The only tryptophan in the DUF3072 domain-containing protein from Fulvimarina lies in a helix that, together with a loop near the N-terminus, formed the site studied here. A 94-residue minibinder was edited against this site in steps, each compared with the parent sequence, the best design up to that point. Every structure and binding outcome described was computed rather than measured.

Target sequence: MSQTTRFDHPEHGSYDSPAAVAADEKLSTEDKKTLLQEWKQSLEHVLVNDPHASDAKTTRDEIDRAEMTL

Starting binder: GIEIKIDYTKLNSKKGKYYLIQVDLDKKIKIDEKKMKKELKKFLRKKGFSDNPGINFYGNIIIIMMKERKFDPKKIEKILKLLKKEIIKILEKQ

The two are predicted to dock like this:
């Protein structure tokens, strides 16, 4: 079964969702914000090259919502 | 053959500096994400480019996130060339 991680970070490991980043008690609030911003920056790069990449747009929206909880 | 576009940009955050390598495949190509992630991590570790690269997928786009070691424009260009060849090899096997 190919349930893949939605964000694989070289230092923080894998997260199933932006909400999972926000809920990670091992991260300080600053680290949560930094990780979400890094993820969002990677999506913005994708969207510059393909503005209609729906997976990237959906994930960006989820990141925005997760940031609001911090 | 298999058409691949590859480039990179830098990501600077409060906690780290990273290369973001973007690989754009022809939209007709279906990526076996689990196999591709496994093989790319093995390749990057074997070559000493990154001990723990982050490998993420957005349809026909692969984003490889790895810590910036030392800025050297010629070194990153060699990494991109080797990655392009390895990705083609992996795709030919799936």
């Amino acid at each position: 079964m190919s349930q893949t991680t939605r964000f694989d970070h070289p230092e923080h490991g894998s997260y199933d969702s932006p909400a999972a980043v926000a809920a990670d008690e091992k991260l300080s609030t600053e680290d949560k914000k930094t990780l979400l911003q890094e993820w969002k920056q990677s999506l913005e790069h994708v969207l510059v090259n393909d503005p209609h990449a729906s997976d990237a747009k959906t994930t960006r929206d989820e990141i925005d919502r997760a940031e609001m909880t911090l | 053959g298999i058409e691949i576009k590859i480039d990179y940009t830098k990501l600077n955050s409060k906690k780290g500096k990273y290369y973001l390598i973007q690989v754009d495949l022809d939209k007709k190509i279906k990526i076996d994400e689990k196999k591709m992630k496994k093989e790319l991590k093995k390749f990057l570790r074997k070559k000493g480019f990154s001990d723990n690269p982050g490998i993420n997928f957005y349809g026909n786009i692969i984003i490889i996130m790895m810590k910036e070691r030392k800025f050297d424009p010629k070194k990153i260009e060699k990494i991109l060339k080797l990655l392009k060849k390895e990705i083609i090899k992996i795709l030919e096997k799936q």

The starting binder presented its four strands and adjoining loops to the target. All edits refer to the binder.

## Step 1: positions 24 and 35

With Asp24Val + Lys35Ile, the binder likely ranked above the starting design, and it became the parent sequence. Position 24, on strand 2, only grazed target Asn49 before and after, while position 35, on helix 1, made no lasting target contact. Binder Gln22 newly rested against Asn49, but the contacts explained little.

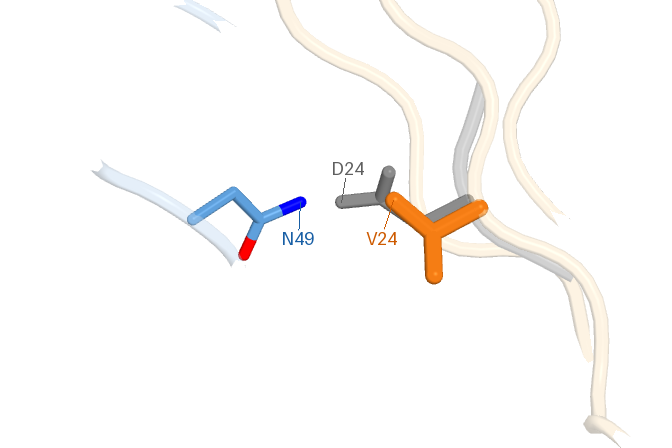
Asp24Val beside target Asn49, with the old side chain gray, the new one orange and target residues blue. Only one of the repeated predictions is pictured each time, with dashes for its possible hydrogen bonds; the description keeps to bonds found in a majority of the models.

## Step 2: positions 13 and 65

Carrying Ser13Asn + Met65Asn, the binder was predicted to bind far worse than the parent sequence. Loop residue 13 still hydrogen-bonded to target Glu38 but no longer packed against it. On strand 4, Met65 had lain against target His9, Pro10 and Glu38, whereas asparagine reached only Pro10. The shorter, polar side chain probably filled this space poorly.

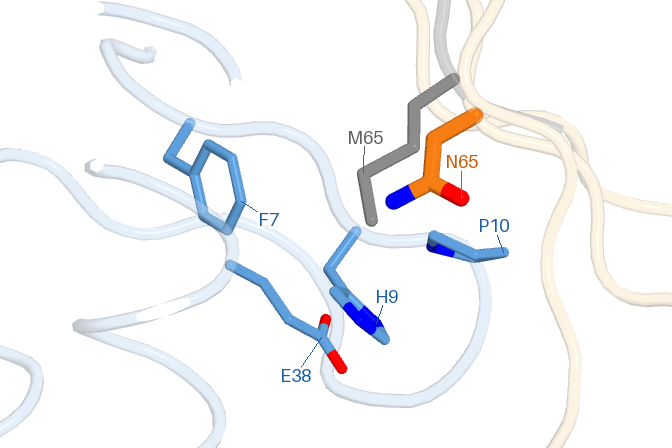
Met65Asn with target Phe7, His9, Pro10 and Glu38.

## Step 3: positions 20 and 65

Owing to Leu20Asn + Met65Ser, the modelled complex weakened greatly. Leu20, on strand 2, had rested on target Ser42, which asparagine merely brushed, and Ser65 retained only target Pro10. Both edits removed nonpolar bulk, a plausible cause of the decline.

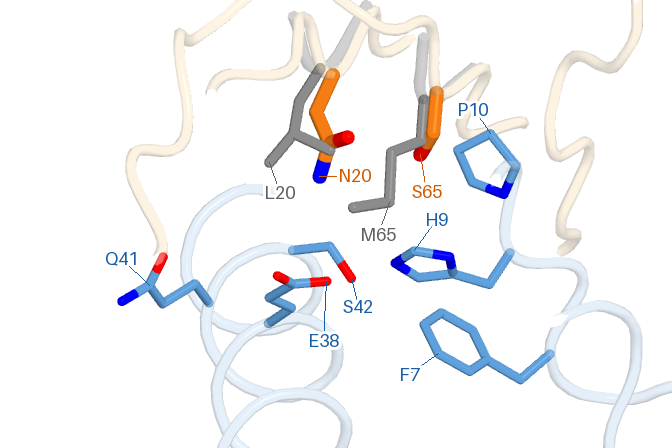
Met65Ser and Leu20Asn with target Phe7, His9, Pro10, Glu38, Gln41 and Ser42.

## Step 4: positions 15 and 58

Lys15Met + Tyr58Trp, applied to this binder, yielded a looser predicted complex. Loop residue 15 traded its salt bridge with target Asp31 for broader packing. On strand 3, Trp58 also spread further, reaching target Thr4, Val46, Asp55 and Thr59, but lacked the tyrosine's hydrogen bond to target Trp39. The extra contact apparently did not repay the lost polar pairings.

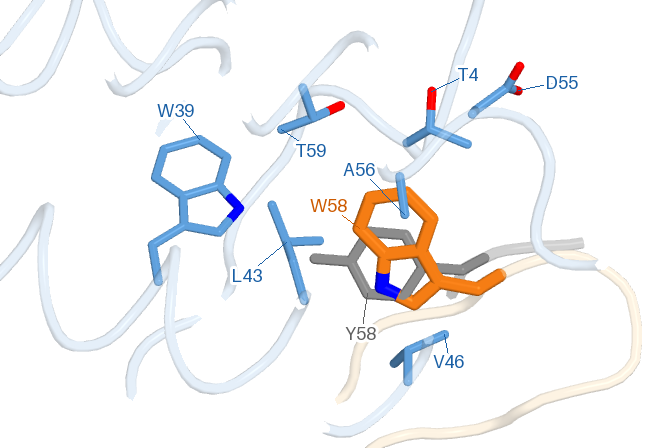
Tyr58Trp among target Thr4, Trp39, Leu43, Val46, Asp55, Ala56 and Thr59.

## Step 5: positions 13, 18 and 27

Ser13Tyr + Tyr18Met + Lys27Tyr likely made a much poorer binder than the parent sequence. Tyr13 hydrogen-bonded to target Glu11 instead of Glu38. On strand 2, Tyr18 had covered target His9, Pro10 and Glu11, but methionine touched only Pro10. Loop residue 27 lost its salt bridge to target Asp50, and binder Lys15 its bridge to Asp31, so the cost may have been shared.

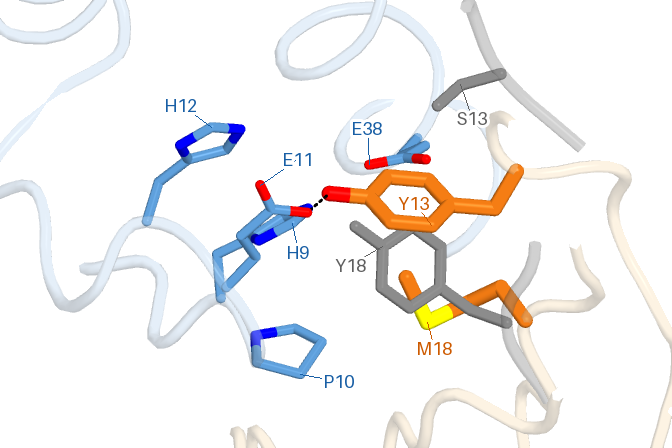
Ser13Tyr and Tyr18Met, with the old binder laid onto the new pose, near target His9, Pro10, Glu11, His12 and Glu38.

## Step 6: positions 15 and 22

With Lys15Ser + Gln22Asp, the binder was predicted to rank above the parent sequence, which it replaced. Ser15 hydrogen-bonded to target Glu38 in place of the lysine's bridge to Asp31. On strand 2, Asp22 kept a hydrogen bond to the target His45 side chain but gave up those to its backbone and to Asn49. Binder Val24 and Ile61 settled against Asn49, suggesting that shorter side chains allowed a closer fit.

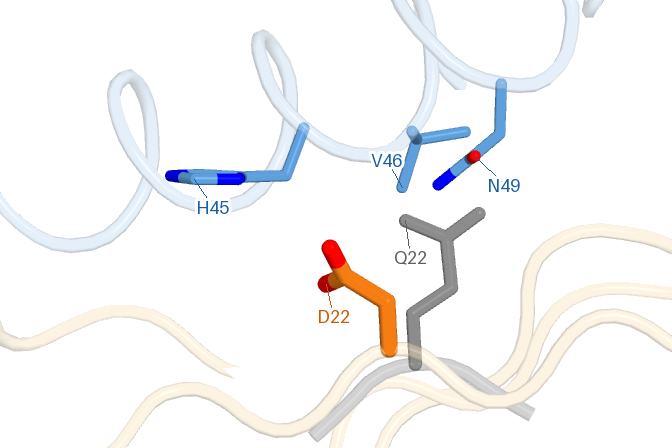
Gln22Asp with target His45, Val46 and Asn49.

## Step 7: positions 5, 11 and 12

Carrying Lys5Leu + Leu11Glu + Asn12Glu, all on strand 1, the binder was expected to bind better and became the parent sequence. Leu11 had lain against target Glu38 and Gln41; glutamate hydrogen-bonded to Gln41 and His45, both able to donate to a carboxylate. Position 5 lost a hydrogen bond to target Asn49, and position 12 remained unengaged. Binder Tyr18 shifted from the target loop to Glu38, and Leu20 gained target Gln41 and His45. The new bonds were a plausible but unisolated cause.

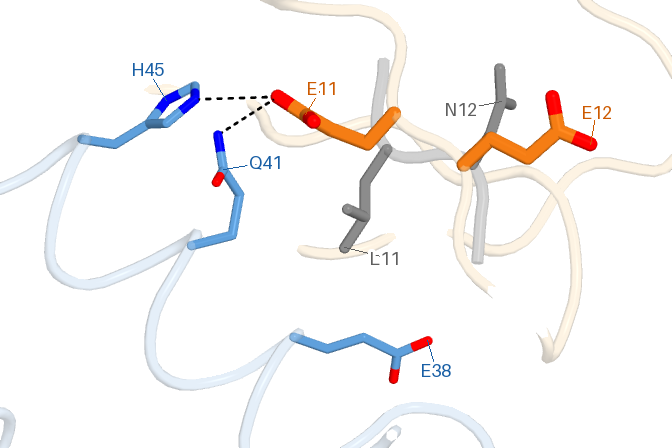
Leu11Glu and Asn12Glu near target Glu38, Gln41 and His45.

## Step 8: positions 22 and 65

Owing to Asp22Asn + Met65Gln, the predicted complex weakened. In the parent sequence, Asp22 now bonded to target His45 and Asn49, and the neutral amide kept neither bond. Gln65 hydrogen-bonded to target Glu38 but lost methionine's packing against Phe7 and Glu38. Similar size was apparently no substitute for the original chemistry.

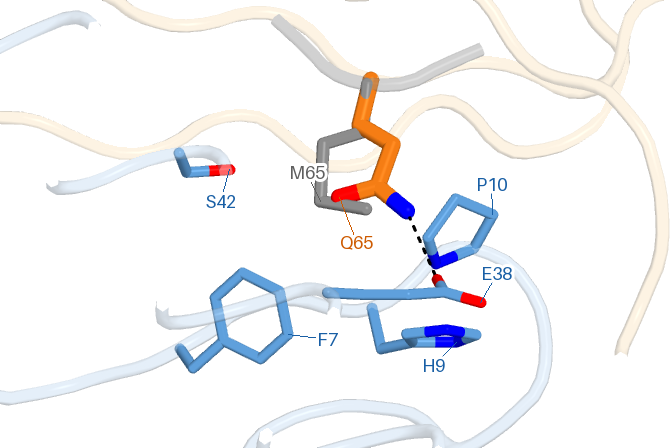
Met65Gln with target Phe7, His9, Pro10, Glu38 and Ser42.

## Step 9: positions 15 and 56

Ser15Asn + Asn56Leu yielded a far looser binder in the prediction. Asn15 kept the bond to target Glu38 and added one to His12. On strand 3, Asn56 had hydrogen-bonded to the backbone of target Asp8, which a leucine side chain cannot do, and only its contact with Phe7 survived. Losing this hold on the loop may have outweighed the gain.

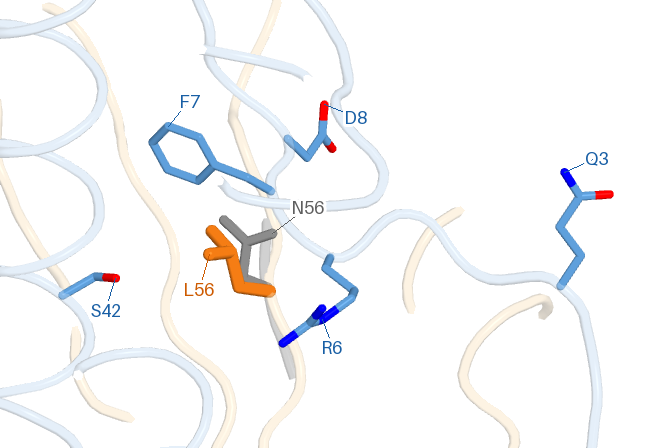
Asn56Leu with target Gln3, Arg6, Phe7, Asp8 and Ser42.

## Step 10: positions 22 and 57

Asp22Gln + Phe57Thr likely gave a much poorer binder than the parent sequence. Gln22 only skimmed target His45 and Asn49, without the aspartate's hydrogen bonds. Position 57, on strand 3, held no target contact in either form, although losing its ring might have disturbed the binder's own fold.

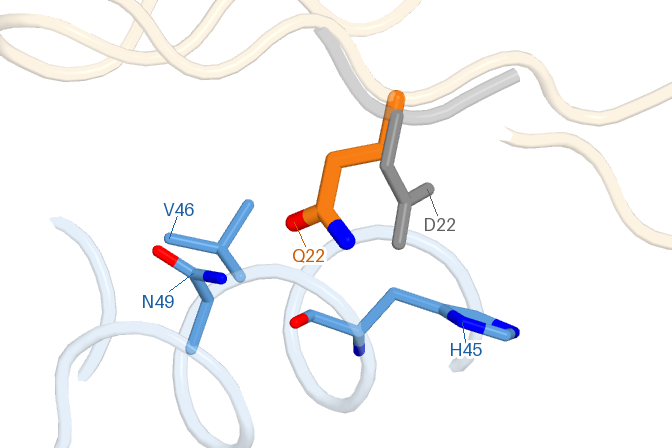
Asp22Gln with target His45, Val46 and Asn49.

## Step 11: positions 11 and 13

With Glu11Gln + Ser13Arg, the binder likely ranked far below the parent sequence. Gln11 lost hold of target Gln41 and His45. Arg13 bonded to target Ser42 and the Glu38 backbone, without forming a salt bridge. Binder Thr9, Tyr18 and Leu20 each lost contact with part of the target helix, perhaps through crowding by the long arginine.

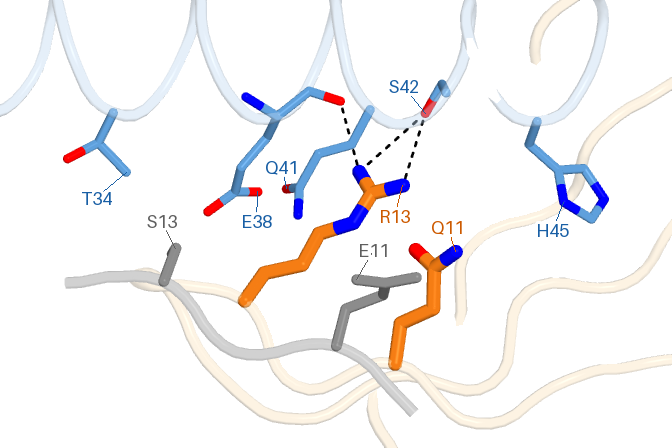
Ser13Arg and Glu11Gln with target Thr34, Glu38, Gln41, Ser42 and His45.

## Step 12: positions 11, 41 and 55

Carrying Glu11Thr + Lys41Asn + Ile55Lys, the binder was predicted to bind worse. The salt bridge to target Asp8 passed from position 41 on helix 1 to position 55 on strand 3, whose backbone bond to Asp8 persisted. Thr11, probably too short, lost the hydrogen bonds to target Gln41 and His45.

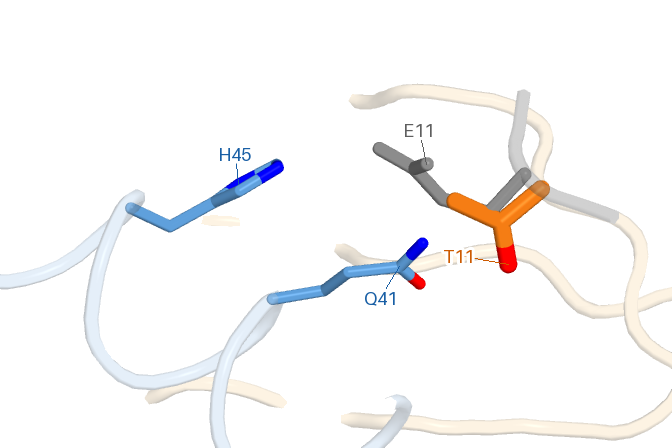
Glu11Thr with target Gln41 and His45.

## Step 13: positions 20, 57 and 58

Owing to Leu20Gln + Phe57Tyr + Tyr58Val, the computed complex weakened sharply. Gln20 bonded to the backbone of target Ser42 but left Gln41 and His45, while Tyr57 only grazed the target's N-terminus. Val58 lost target Trp39 and Leu43, presumably for lack of reach. Binder Lys27 also parted from target Asp50.

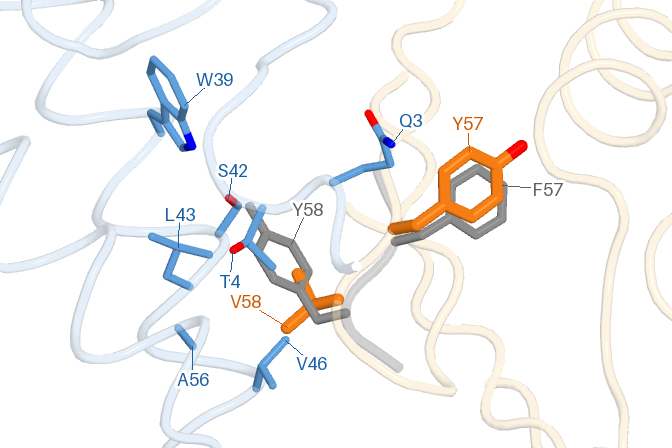
Tyr58Val and Phe57Tyr with target Gln3, Thr4, Trp39, Ser42, Leu43, Val46 and Ala56.

## Step 14: positions 58 and 60

Tyr58Leu + Asn60Asp yielded a much looser predicted binder. Leu58 lay against target Val46, Asp55 and Ala56, again without Trp39 or Leu43, so nonpolar character alone seemed insufficient. Loop residue 60 remained unengaged, though its new charge could have been unfavorable near an acidic target.

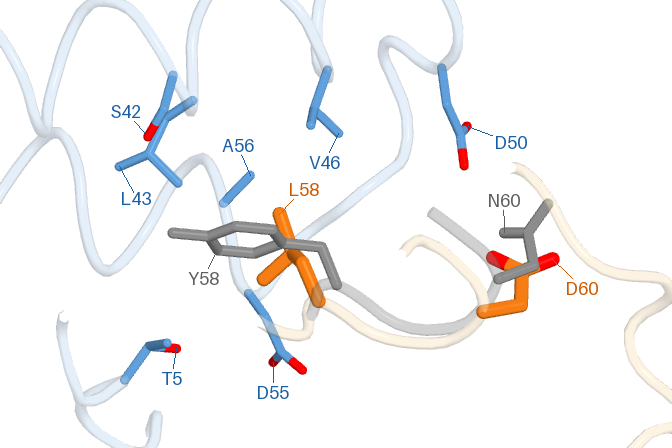
Tyr58Leu and Asn60Asp with target Thr5, Ser42, Leu43, Val46, Asp50, Asp55 and Ala56.

## Step 15: positions 20, 55 and 58

Leu20Val + Ile55Ser + Tyr58Phe likely produced a poorer binder than the parent sequence. Val20 retained only target His45, and Ser55 preserved the backbone bond to target Asp8. Phe58 kept its packing against target Leu43 and Val46 but had no hydroxyl for Trp39. The result was consistent with a role for that bond, although the smaller residue at 20 may also have mattered.

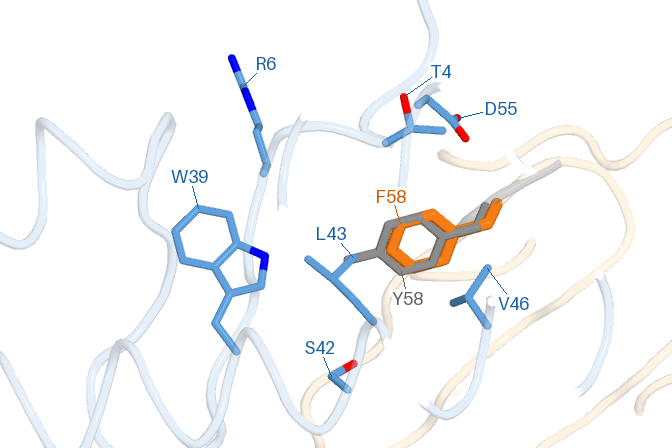
Tyr58Phe with target Thr4, Arg6, Trp39, Ser42, Leu43, Val46 and Asp55.

## Step 16: positions 11 and 68

With Glu11Leu + Glu68Asp, the binder likely ranked below the parent sequence. The restored leucine rested on target Glu38 and Gln41 without hydrogen bonds, and binder Tyr18 returned to the target loop. Since the conservative edit at loop position 68 involved no target contact, this supported a preference for glutamate at 11.

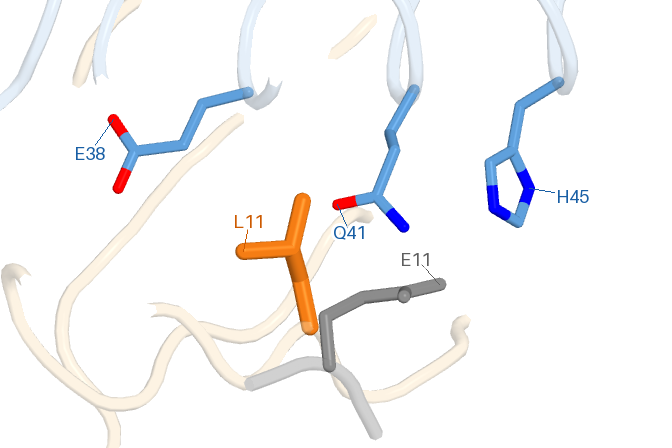
Glu11Leu with target Glu38, Gln41 and His45.

## Step 17: positions 11, 15 and 22

Carrying Glu11Leu + Ser15Lys + Asp22Gln, all reversions to starting residues, the binder was expected to bind far worse. Leu11 again lacked hydrogen bonds, and Lys15 exchanged target Glu38 for Asp31 and Thr34. Gln22 this time bonded to target His45 and Asn49, so those bonds alone did not secure the parent's standing. Binder Leu20 and Val24 lost packing, suggesting a poorer fit along the helix.

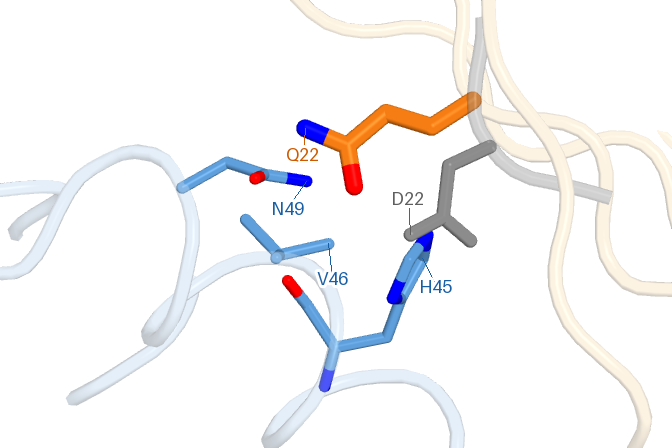
Asp22Gln beside target His45, Val46 and Asn49.

## Step 18: positions 11, 13 and 53

Owing to Glu11Tyr + Ser13His + Pro53Thr, the modelled complex weakened. Tyr11 preserved the hydrogen bonds to target Gln41 and His45, but His13 lost the serine's bond to Glu38. Loop residue 53 stayed at the interface's edge, while its neighbor Asn52 lost a bond to the backbone of target Pro10, possibly because the loop loosened without proline.

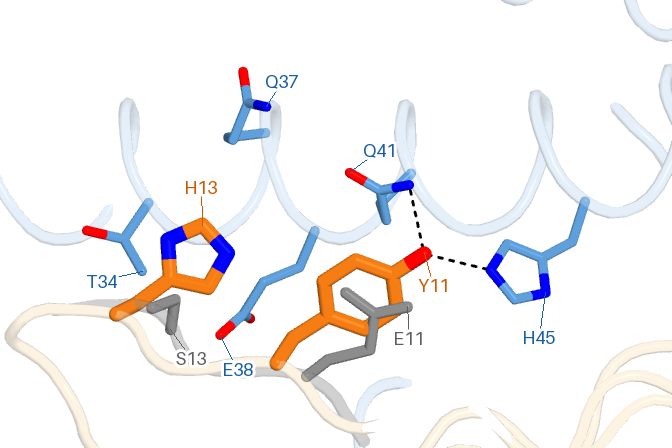
Glu11Tyr and Ser13His with target Thr34, Gln37, Glu38, Gln41 and His45.

## The resulting design

The best design was that of step 7, carrying Lys5Leu + Leu11Glu + Asn12Glu + Lys15Ser + Gln22Asp + Asp24Val + Lys35Ile. It was predicted to bind far better than the starting binder, with a confidently modelled interface.

Final binder: GIEILIDYTKEESKSGKYYLIDVVLDKKIKIDEKIMKKELKKFLRKKGFSDNPGINFYGNIIIIMMKERKFDPKKIEKILKLLKKEIIKILEKQ

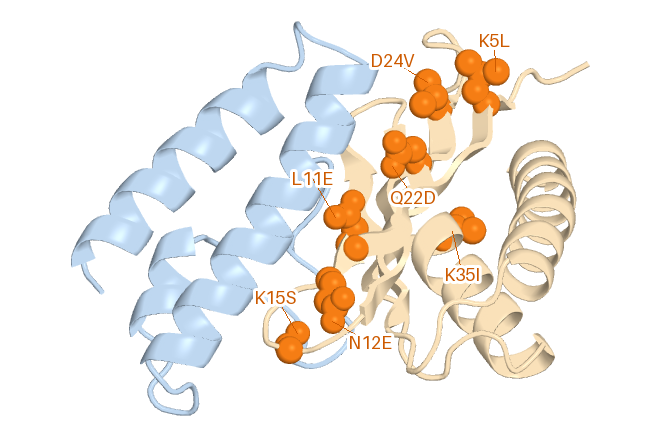
The final complex, with the target pale blue, the binder pale orange and side chains that differ from the start as orange spheres.

Because edits always came in groups, preferences at single positions remained inferences. Along the target helix, the predictions favored carboxylates at binder positions 11 and 22, flanking target His45 and reaching Gln41 and Asn49, with leucine at 20 between them. Target Glu38 was best served by small hydroxyl side chains, the serines at binder positions 13 and 15. Tyrosine at 58 combined packing against target Leu43 and Val46 with a bond to Trp39 that no replacement reproduced.

At the target loop, the favored design kept methionine at 65 against Phe7 and Pro10, and asparagines at 52 and 56 bonded to the backbone. Binder Lys27 and Lys41 paired with target Asp50 and Asp8. The predictions argued against polar replacements at 20 and 65, larger residues at 13, amides at 22 and the loss of tyrosine at 58, even where the substitute offered new contacts.